Engineer: The target is a bacterial YCII-related domain-containing protein: MSTVYIVILTYIKPLEEIDAAIPAHVEWLKKGYSEGIFLASGRRIPRNGGVILAKCESFASLEERLREDPFQVLKLATAEIIPFEPSMKTELLDSVF
The starting antibody Fv, numbered sequentially along each chain, is: VH: QVQLQESGPGLVKPSETLSLTCTVSGFSISGYSWHWVRQAPGKGLEWLGVIVGEDGPAYNTPFTSRLTISVDTSKNQFSLKLSSVTAADTAVYYCARSEHSALLHWGQGTLVTVSS VL: EIVLTQSPDFQSVTPKEKVTITCRASQSDNNYLHWYQQKPDQSPKLLIKHTSTLESGIPSRFSGSGSGTDFTLTINSLEAEDAATYYCQQNGRTDDTFGQGTKLEIK

Here is the predicted structure of the unmutated complex.
Amino acid sequence: MSTVYIVILTYIKPLEEIDAAIPAHVEWLKKGYSEGIFLASGRRIPRNGGVILAKCESFASLEERLREDPFQVLKLATAEIIPFEPSMKTELLDSVF
Amino acid sequence: QVQLQESGPGLVKPSETLSLTCTVSGFSISGYSWHWVRQAPGKGLEWLGVIVGEDGPAYNTPFTSRLTISVDTSKNQFSLKLSSVTAADTAVYYCARSEHSALLHWGQGTLVTVSS
Amino acid sequence: EIVLTQSPDFQSVTPKEKVTITCRASQSDNNYLHWYQQKPDQSPKLLIKHTSTLESGIPSRFSGSGSGTDFTLTINSLEAEDAATYYCQQNGRTDDTFGQGTKLEIK
């Protein structure tokens, strides 16, 4: 059974600065999707950050990847990683995790 | 092999703008994080700022009003401009690329002297 | 701002001895700490990243440890070529900072 991770991003700068870095952040996300690490991501509601759903070899591997996130490099957001083991899920997700 | 090389005038007059360019070979400048660090003669290292791709840089707080970091992807270069310089800005200036937050590749450094 | 205070500022050392350099952060911010070596008239070189991970190509006599606010660079069996200034560096939610440096000289 593989561990699944919830990454909670919280903005620590004004939205104007966040918006300026979104293109770079999206390019970083695309790399994570292309490598099969990121499963889903989106903005939080209300707009104070984002959430990333990830499947990764380890907590440490995911931390290392997050250090490359432009939101981290430019000090625009914090990241919290919540590991969990899916014990209940819809059958639609059986091929995912 | 990745190489970073600083270039620009070695002498700048007080109150003028210090302007440096870092030329990168071996890596595309897009998609990576690029830093400026300086070292006053006989002193320690001081981080100036970072840029990721062409989007907004982050600056060390004391430099926010004077420092501009920018990228020219067509020339595979990134640049530093520091306005209103004084003798305190005399230093060796390094460009660097970070990987996983650590400064892995460094340029050779270039001395910039601020003097009348 | 996170201030990094290194100890000692300066140390004269004998080859083959064990050398320990400390770096203390003024506060913990879930930041990572890195170590660099700088020889005279050279640019810094990354030795240790993320507290304890040895960078590729760096001799195994170098090691790093620590957590929270207290970090250590260790050189087991010092060699003459290790005469240099050593810097710790942190990055995190606030501006990146370096320690003031530790200069090692032979003898």
């Amino acid at each position: 059974m593989s561990t699944v991770y919830i990454v909670i991003l919280t903005y620590i700068k004004p939205l104007e600065e966040i918006d300026a870095a979104i293109p770079a952040h999206v390019e970083w996300l695309k790399k994570g999707y292309s490598e099969g690490i990121f499963l889903a991501s989106g903005r939080r509601i209300p707009r104070n950050g984002g959430v990333i759903l990830a499947k990764c070899e380890s907590f440490a591997s995911l931390e290392e990847r997050l250090r490359e996130d432009p939101f981290q490099v430019l000090k625009l957001a914090t990241a919290e990683i919540i590991p969990f083991e899916p014990s209940m899920k819809t059958e639609l997700l059986d091929s995912v995790f | 092999q990745v190489q970073l090389q600083e270039s620009g005038p070695g002498l700048v007059k007080p109150s003028e703008t210090l302007s440096l360019t870092c030329t990168v070979s071996g890596f595309s400048i897009s998609g990576y994080s690029w830093h400026w660090v300086r070292q006053a003669p006989g002193k320690g290292l001081e981080w100036l700022g970072v840029i990721v791709g062409e989007d907004g840089p982050a600056y060390n707080t004391p430099f926010t009003s004077r420092l501009t970091i920018s990228v020219d992807t067509s020339k595979n270069q990134f640049s530093l401009k520091l306005s209103s310089v004084t003798a305190a800005d005399t230093a060796v200036y390094y460009c660097a690329r970070s990987e996983h937050s650590a400064l892995l590749h460094w340029g050779q450094g270039t001395l910039v002297t601020v003097s009348s | 701002e996170i201030v990094l205070t290194q100890s000692p500022d300066f140390q004269s050392v004998t080859p083959k001895e064990k050398v320990t350099i400390t770096c203390r952060a003024s506060q913990s911010d879930n930041n990572y700490l890195h170590w660099y070596q700088q020889k005279p008239d050279q640019s810094p070189k990354l030795l240790i990243k993320h507290t304890s991970t040895l960078e590729s190509g760096i001799p195994s006599r170098f090691s790093g440890s620590g957590s929270g606010t207290d970090f250590t660079l260790t050189i087991n069996s010092l060699e003459a070529e290790d005469a240099a200034t050593y810097y710790c560096q942190q990055n995190g939610r606030t501006d990146d900072t370096f320690g003031q440096g530790t200069k090692l000289e032979i003898k």

Analyst: All structures and outcomes here are computed predictions, so real binding may differ.

Engineer: In the first round, is heavy Glu99→Val predicted to bind more poorly than the starting design?

Analyst: No, predicted binding is comparable, so the start remains the incumbent. Either side chain at this CDR-H3 position only grazes target Glu68. Removing the negative charge brings no net gain, and light Asn30 loses its backbone hydrogen bond to target Arg67.

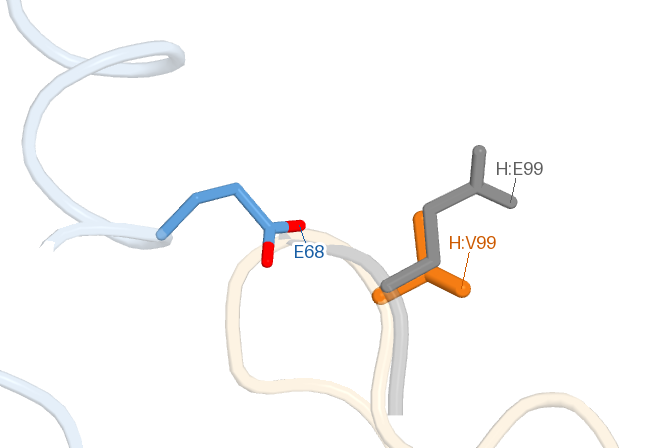
Heavy Glu99→Val beside target Glu68, with the old side chain gray, the new one orange and the target blue. Here and below, any dashes link polar atoms that lie close in one sampled model; the text counts only contacts that most of the models share.

Engineer: Is heavy Ala58→Asp predicted to improve on the incumbent?

Analyst: No, it is a large step backward. This CDR-H2 alanine rests against target Leu74, whereas the variant cannot be placed reliably. A charged group is probably costly to bury against that hydrophobic surface.

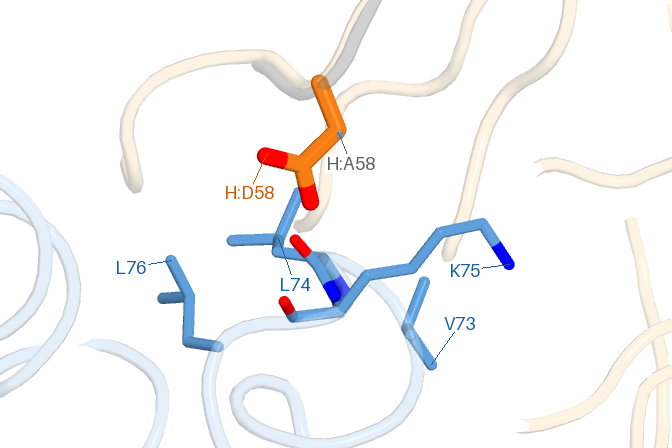
Heavy Ala58→Asp overlaid on the earlier pose, with target Val73, Leu74, Lys75 and Leu76.

Engineer: How does light Arg93→Lys affect the computed favorability of binding?

Analyst: It is essentially unaffected, and the incumbent stays. Both residues lie against target Thr78 from CDR-L3, suggesting that either long, positive side chain serves.

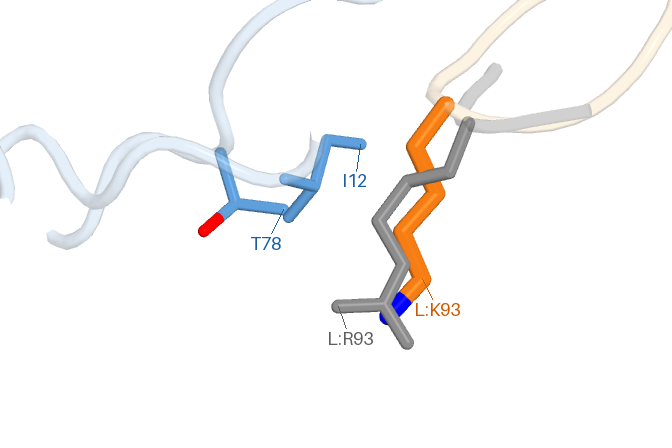
Light Arg93→Lys with target Ile12 and Thr78.

Engineer: Does heavy His100→Phe/light Asn91→Asp impair modelled binding?

Analyst: No, it stays about level, and the pair is not kept. Heavy Phe100 gives up histidine's side-chain hydrogen bonds to target Glu64 and Glu68, but retains the packing against both and the backbone bond to Glu68. In CDR-L3, light Asn91 skims target Arg67 and Lys75, while aspartate skims only the lysine. Heavy Trp47 also loses contact with that lysine. The two swaps could mask each other's effects.

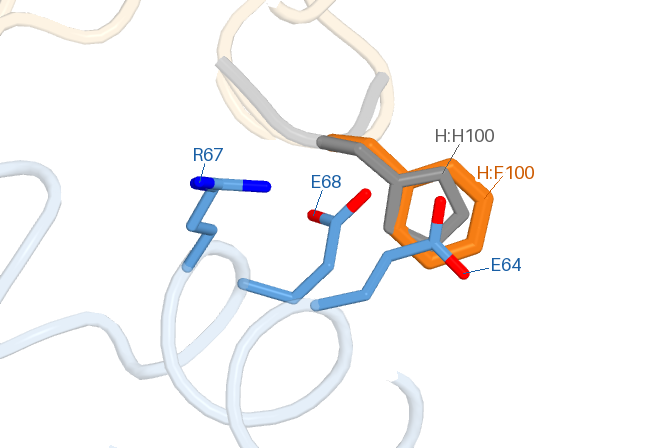
Heavy His100→Phe with target Glu64, Arg67 and Glu68.

Engineer: Would heavy Pro57→Thr be expected to disrupt binding?

Analyst: No, it enhances predicted binding and becomes the incumbent. The contacts do not explain why, since both CDR-H2 residues merely brush target Leu74. Light His50 gains packing against target Arg67, but hydrogen bonds disappear between heavy Asp55 and target Ala24, light Asn30 and target Arg67, and light Tyr32 and target Glu63. Replacing the rigid proline may let the loop relax.

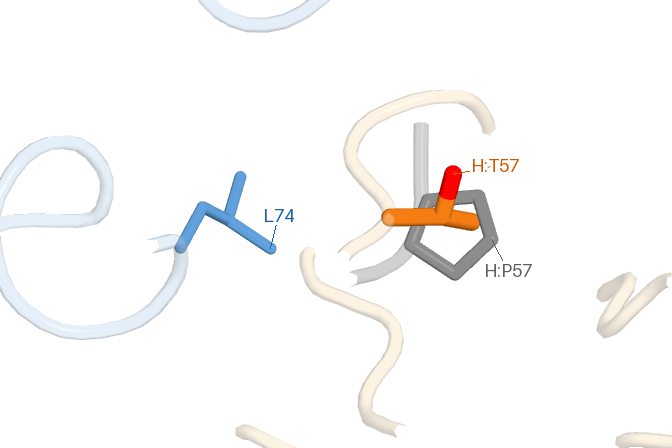
Heavy Pro57→Thr beside target Leu74.

Engineer: Would heavy Gly31→Trp leave predicted binding unaffected?

Analyst: No, it drops sharply. This CDR-H1 glycine sits just within reach of target Lys31, and with tryptophan no dependable complex emerges. The large ring may not fit, or the loop may need glycine's flexibility.

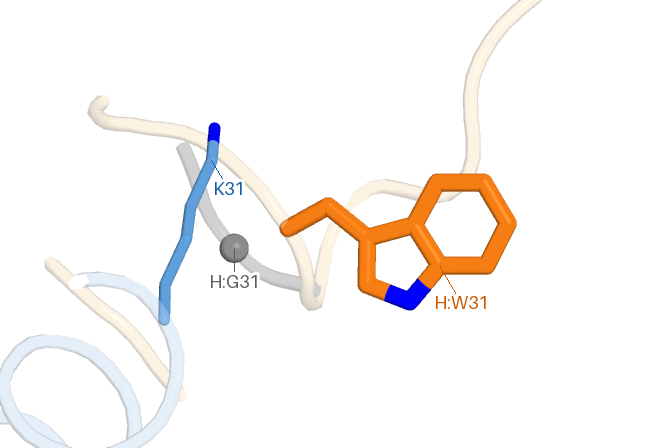
Heavy Gly31→Trp beside target Lys31.

Engineer: With heavy Thr57 in place, is light Arg93→Lys predicted to bind more poorly than the incumbent?

Analyst: No, predicted binding is again comparable, and arginine stays. Lysine preserves the packing against target Thr78, which apparently does not require arginine's broader tip.

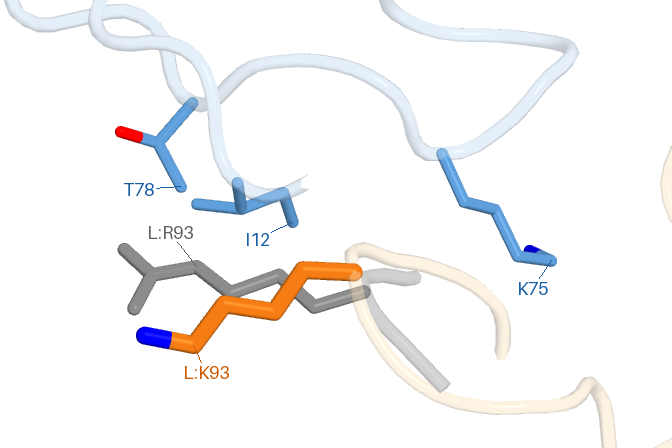
Light Arg93→Lys with target Ile12, Lys75 and Thr78.

Engineer: Is light Gly92→Glu a predicted improvement?

Analyst: No, a step backward. The CDR-L3 glycine hydrogen-bonds to target Lys75 through its backbone, while glutamate hardly reaches it. Light Asn91 gains a backbone bond to that lysine, but light Thr94 and heavy Trp47 lose their hold on it, and light Arg93 leaves target Thr78. Adding a side chain seems to unsettle the loop.

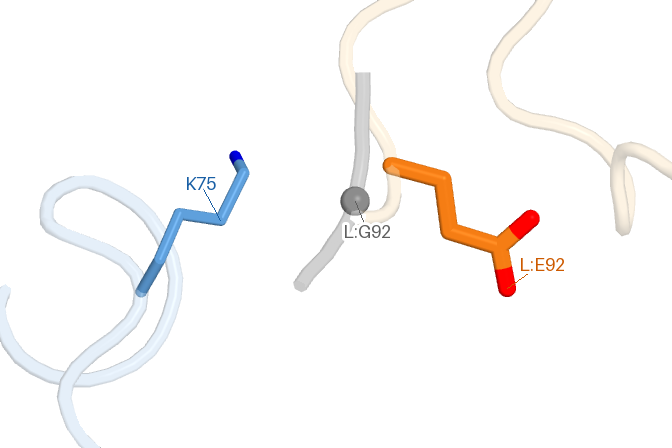
Light Gly92→Glu beside target Lys75.

Engineer: What does heavy His100→Lys do to the computed favorability of binding?

Analyst: It barely changes, so histidine stays. Lysine keeps the packing and backbone bond, trades a side-chain hydrogen bond to target Glu68 for a salt bridge with target Glu64, and reaches target Arg67, to which light His50 now hydrogen-bonds. The cost of stripping water from the charges may offset these gains.

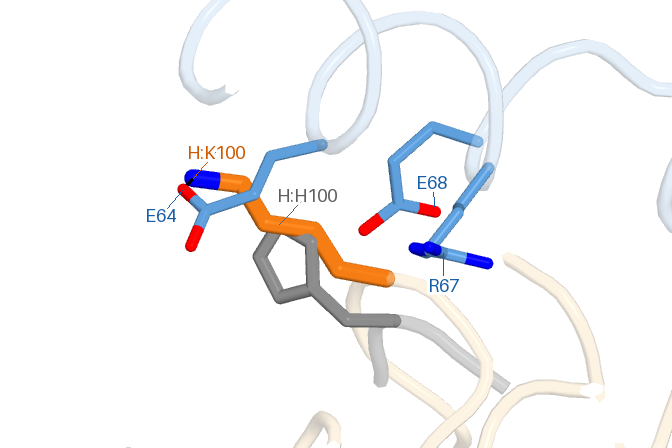
Heavy His100→Lys with target Glu64, Arg67 and Glu68.

Engineer: Does heavy Val50→Trp impair modelled binding?

Analyst: Yes, severely. Valine in CDR-H2 nestles against target Val73, and the tryptophan variant finds no convincing placement. Both are hydrophobic, so size is the likely problem.

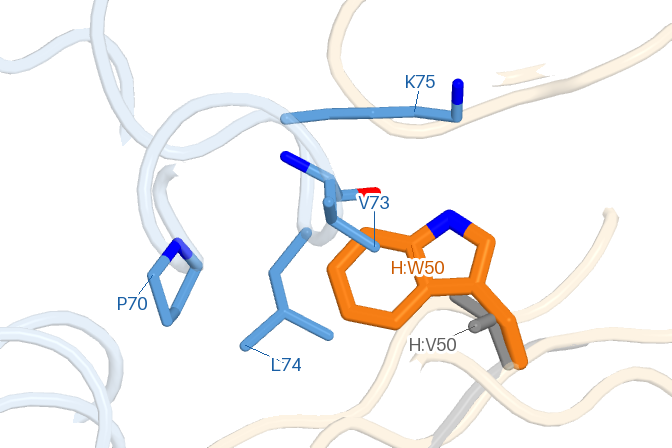
Heavy Val50→Trp overlaid on the earlier pose, with target Pro70, Val73, Leu74 and Lys75.

Engineer: Would light Tyr32→Trp be expected to disrupt binding?

Analyst: No, predicted binding strengthens, and the swap joins the incumbent. The CDR-L1 tyrosine leans only on target Arg67, whereas tryptophan also covers target Glu63 and Glu64. The arginine loses its contact with light His50 but gains hydrogen bonds with light Asn91 and the backbone of light Asn30. The broader ring probably suits this helix face better.

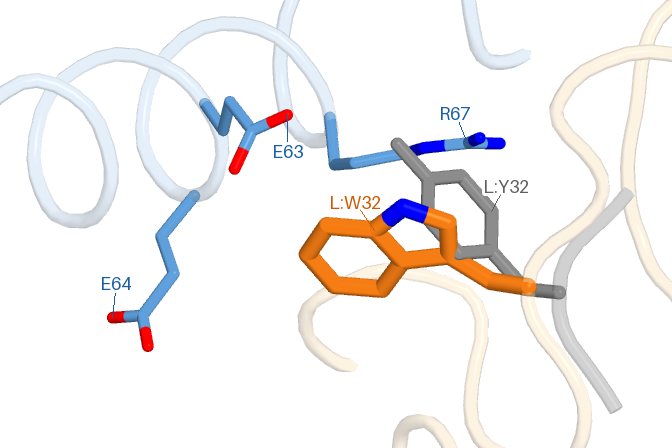
Light Tyr32→Trp with target Glu63, Glu64 and Arg67.

Engineer: Is it true that light Thr94→Ile leaves predicted binding unaffected?

Analyst: No, it falls steeply. The backbone bond from this CDR-L3 position to target Lys75 survives, and only light Asn91's hydrogen bond to target Arg67 goes. That hardly explains so large a drop; perhaps threonine's hydroxyl helps shape the loop.

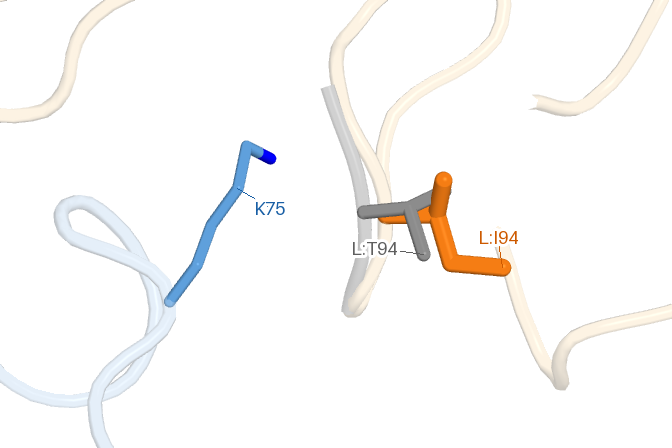
Light Thr94→Ile beside target Lys75.

Engineer: Is light Asp96→Glu expected to bind more poorly than the incumbent?

Analyst: Yes, far more poorly in the prediction. The CDR-L3 aspartate forms a salt bridge with target Lys75, while glutamate leaves the binder's placement uncertain. The charge is unchanged, so the extra methylene probably puts it out of position.

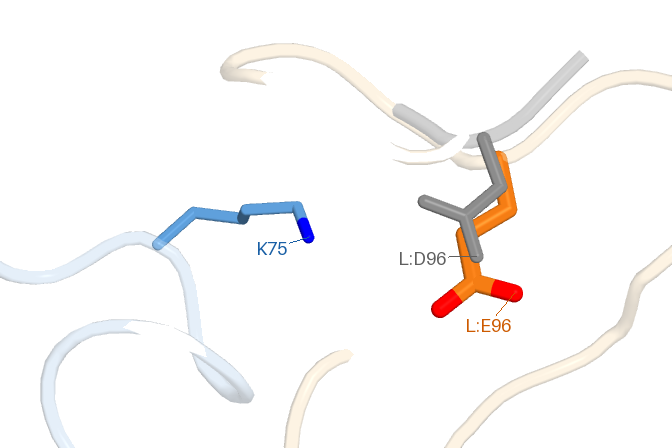
Light Asp96→Glu beside target Lys75.

Engineer: Is light Trp32→Asn/light Gly92→Trp predicted to be an improvement?

Analyst: No, it is a setback. Light Asn32 only grazes target Arg67 where the ring covered the helix, and light Trp92 loses glycine's backbone bond to target Lys75. Light Asn30 and Asn91 release that arginine, and heavy Trp47 leaves the lysine. Heavy His100 gains a bond to the backbone of target Glu64 and light His50 meets the arginine again, apparently without compensating. Neither swap can be blamed alone.

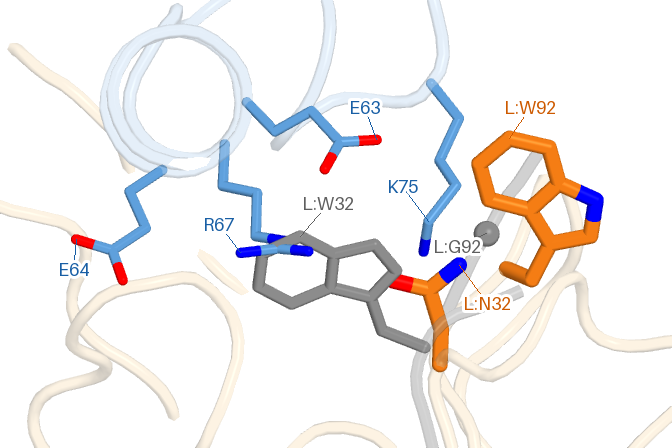
Light Trp32→Asn/light Gly92→Trp with target Glu63, Glu64, Arg67 and Lys75.

Engineer: How does the computed favorability of binding respond to light Asn30→Val?

Analyst: It goes down a long way. The CDR-L1 asparagine bonds to target Arg67 through its backbone, but valine makes no lasting target contact. Light Trp32 also loses target Glu64, and heavy Trp47 and light Thr94 lose target Lys75. The branched side chain may distort the loop and shift the wider interface.

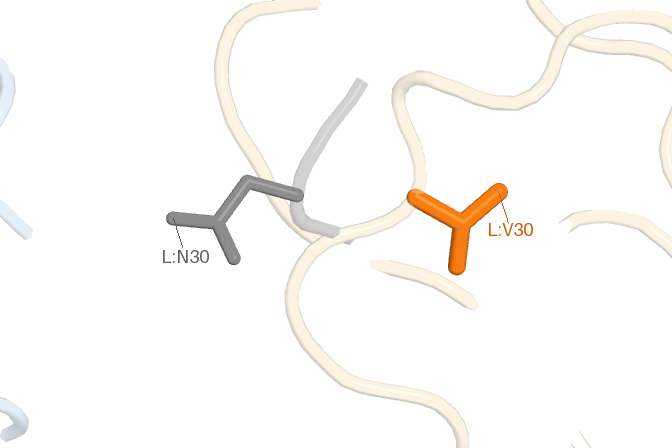
Light Asn30→Val, with the earlier binder overlaid on the new pose.

Engineer: Does light Asn91→Arg impair predicted binding?

Analyst: Yes, greatly. Asparagine hydrogen-bonds to target Arg67, and the variant has no trustworthy bound arrangement. A long, positive side chain near target Arg67 and Lys75 plausibly brings both crowding and repulsion.

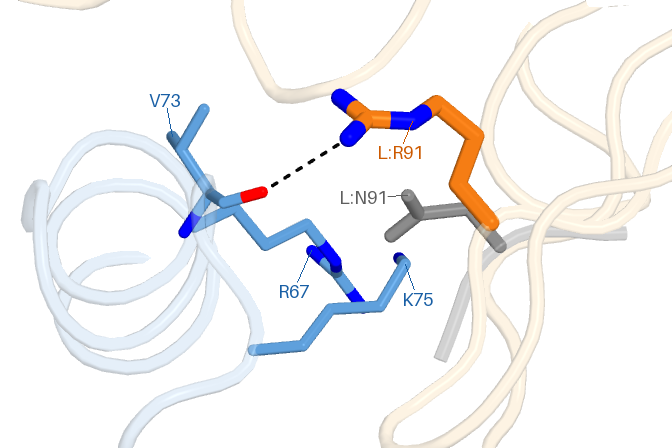
Light Asn91→Arg with target Arg67, Val73 and Lys75.

Engineer: Would heavy Thr57→Tyr disrupt modelled binding?

Analyst: Yes, badly. Threonine only brushes target Leu74, yet with tyrosine the complex cannot be modelled reliably. So slight a contact explains little, though the loop may lack room for an aromatic ring.

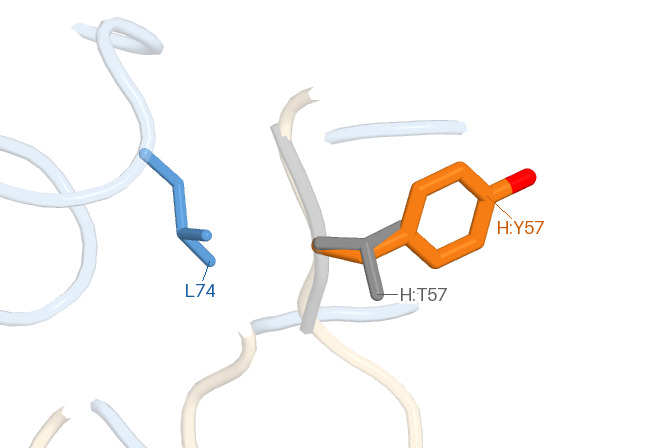
Heavy Thr57→Tyr beside target Leu74.

Engineer: Would heavy Asp55→Asn/light Asn30→Asp leave predicted binding unaffected?

Analyst: No, it rises, and both swaps are kept. Light Asp30 retains the backbone bond to target Arg67 and adds a salt bridge with it. Heavy position 55, in CDR-H2, scarcely meets target Ala20 before or after. The new charge pair is a plausible reason, but this round does not separate the swaps.

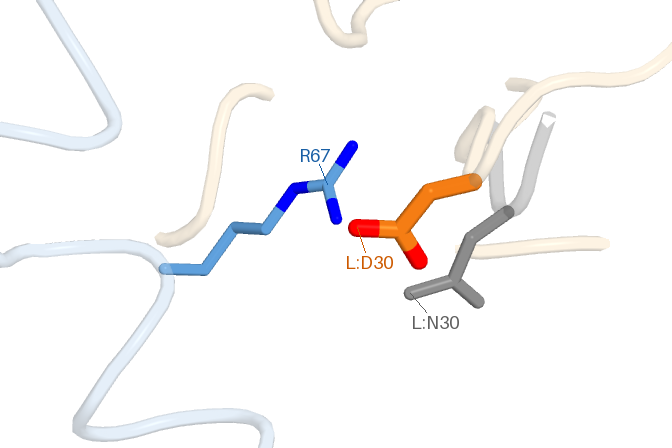
Light Asn30→Asp beside target Arg67.

Engineer: Which design is best overall?

Analyst: The one carrying heavy Asp55→Asn/heavy Pro57→Thr/light Asn30→Asp/light Tyr32→Trp. It is predicted to bind far better than the start, with a confidently modelled interface: VH: QVQLQESGPGLVKPSETLSLTCTVSGFSISGYSWHWVRQAPGKGLEWLGVIVGENGTAYNTPFTSRLTISVDTSKNQFSLKLSSVTAADTAVYYCARSEHSALLHWGQGTLVTVSS VL: EIVLTQSPDFQSVTPKEKVTITCRASQSDDNWLHWYQQKPDQSPKLLIKHTSTLESGIPSRFSGSGSGTDFTLTINSLEAEDAATYYCQQNGRTDDTFGQGTKLEIK

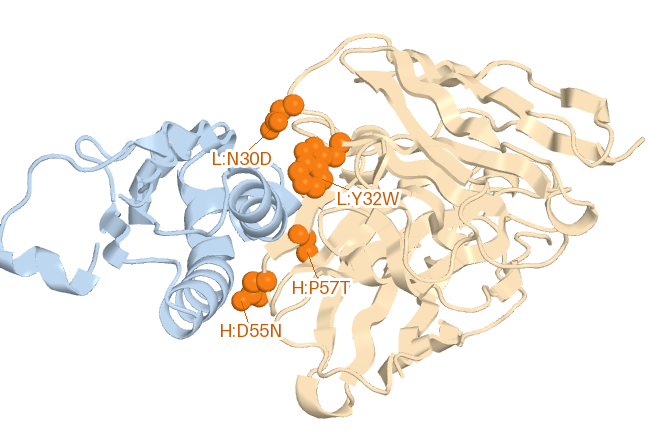
The final complex, with the target pale blue, the binder pale orange and the changed side chains as orange spheres.

Engineer: What does this target want from a binder?

Analyst: The predictions favor surrounding target Arg67 with a broad aromatic ring at light 32, a small polar residue at light 91 and probably aspartate at light 30. For target Lys75, they favor the short acid of light Asp96, backbone bonds from light Gly92 and Thr94, and packing from heavy Trp47 in the framework. The hydrophobic patch of target Pro70, Val73 and Leu74 suits compact nonpolar partners, namely heavy Val50, Val52 and Ala58, with threonine nearby at heavy 57. Heavy 100 and light 93 tolerate the alternatives tried.

The predictions argue against bulky aromatics at heavy 31, 50 and 57, aspartate at heavy 58, arginine at light 91, glutamate at light 92 or 96, and branched hydrophobic side chains at light 30 or 94. Even where only the backbone touches the target, the choice of side chain can matter.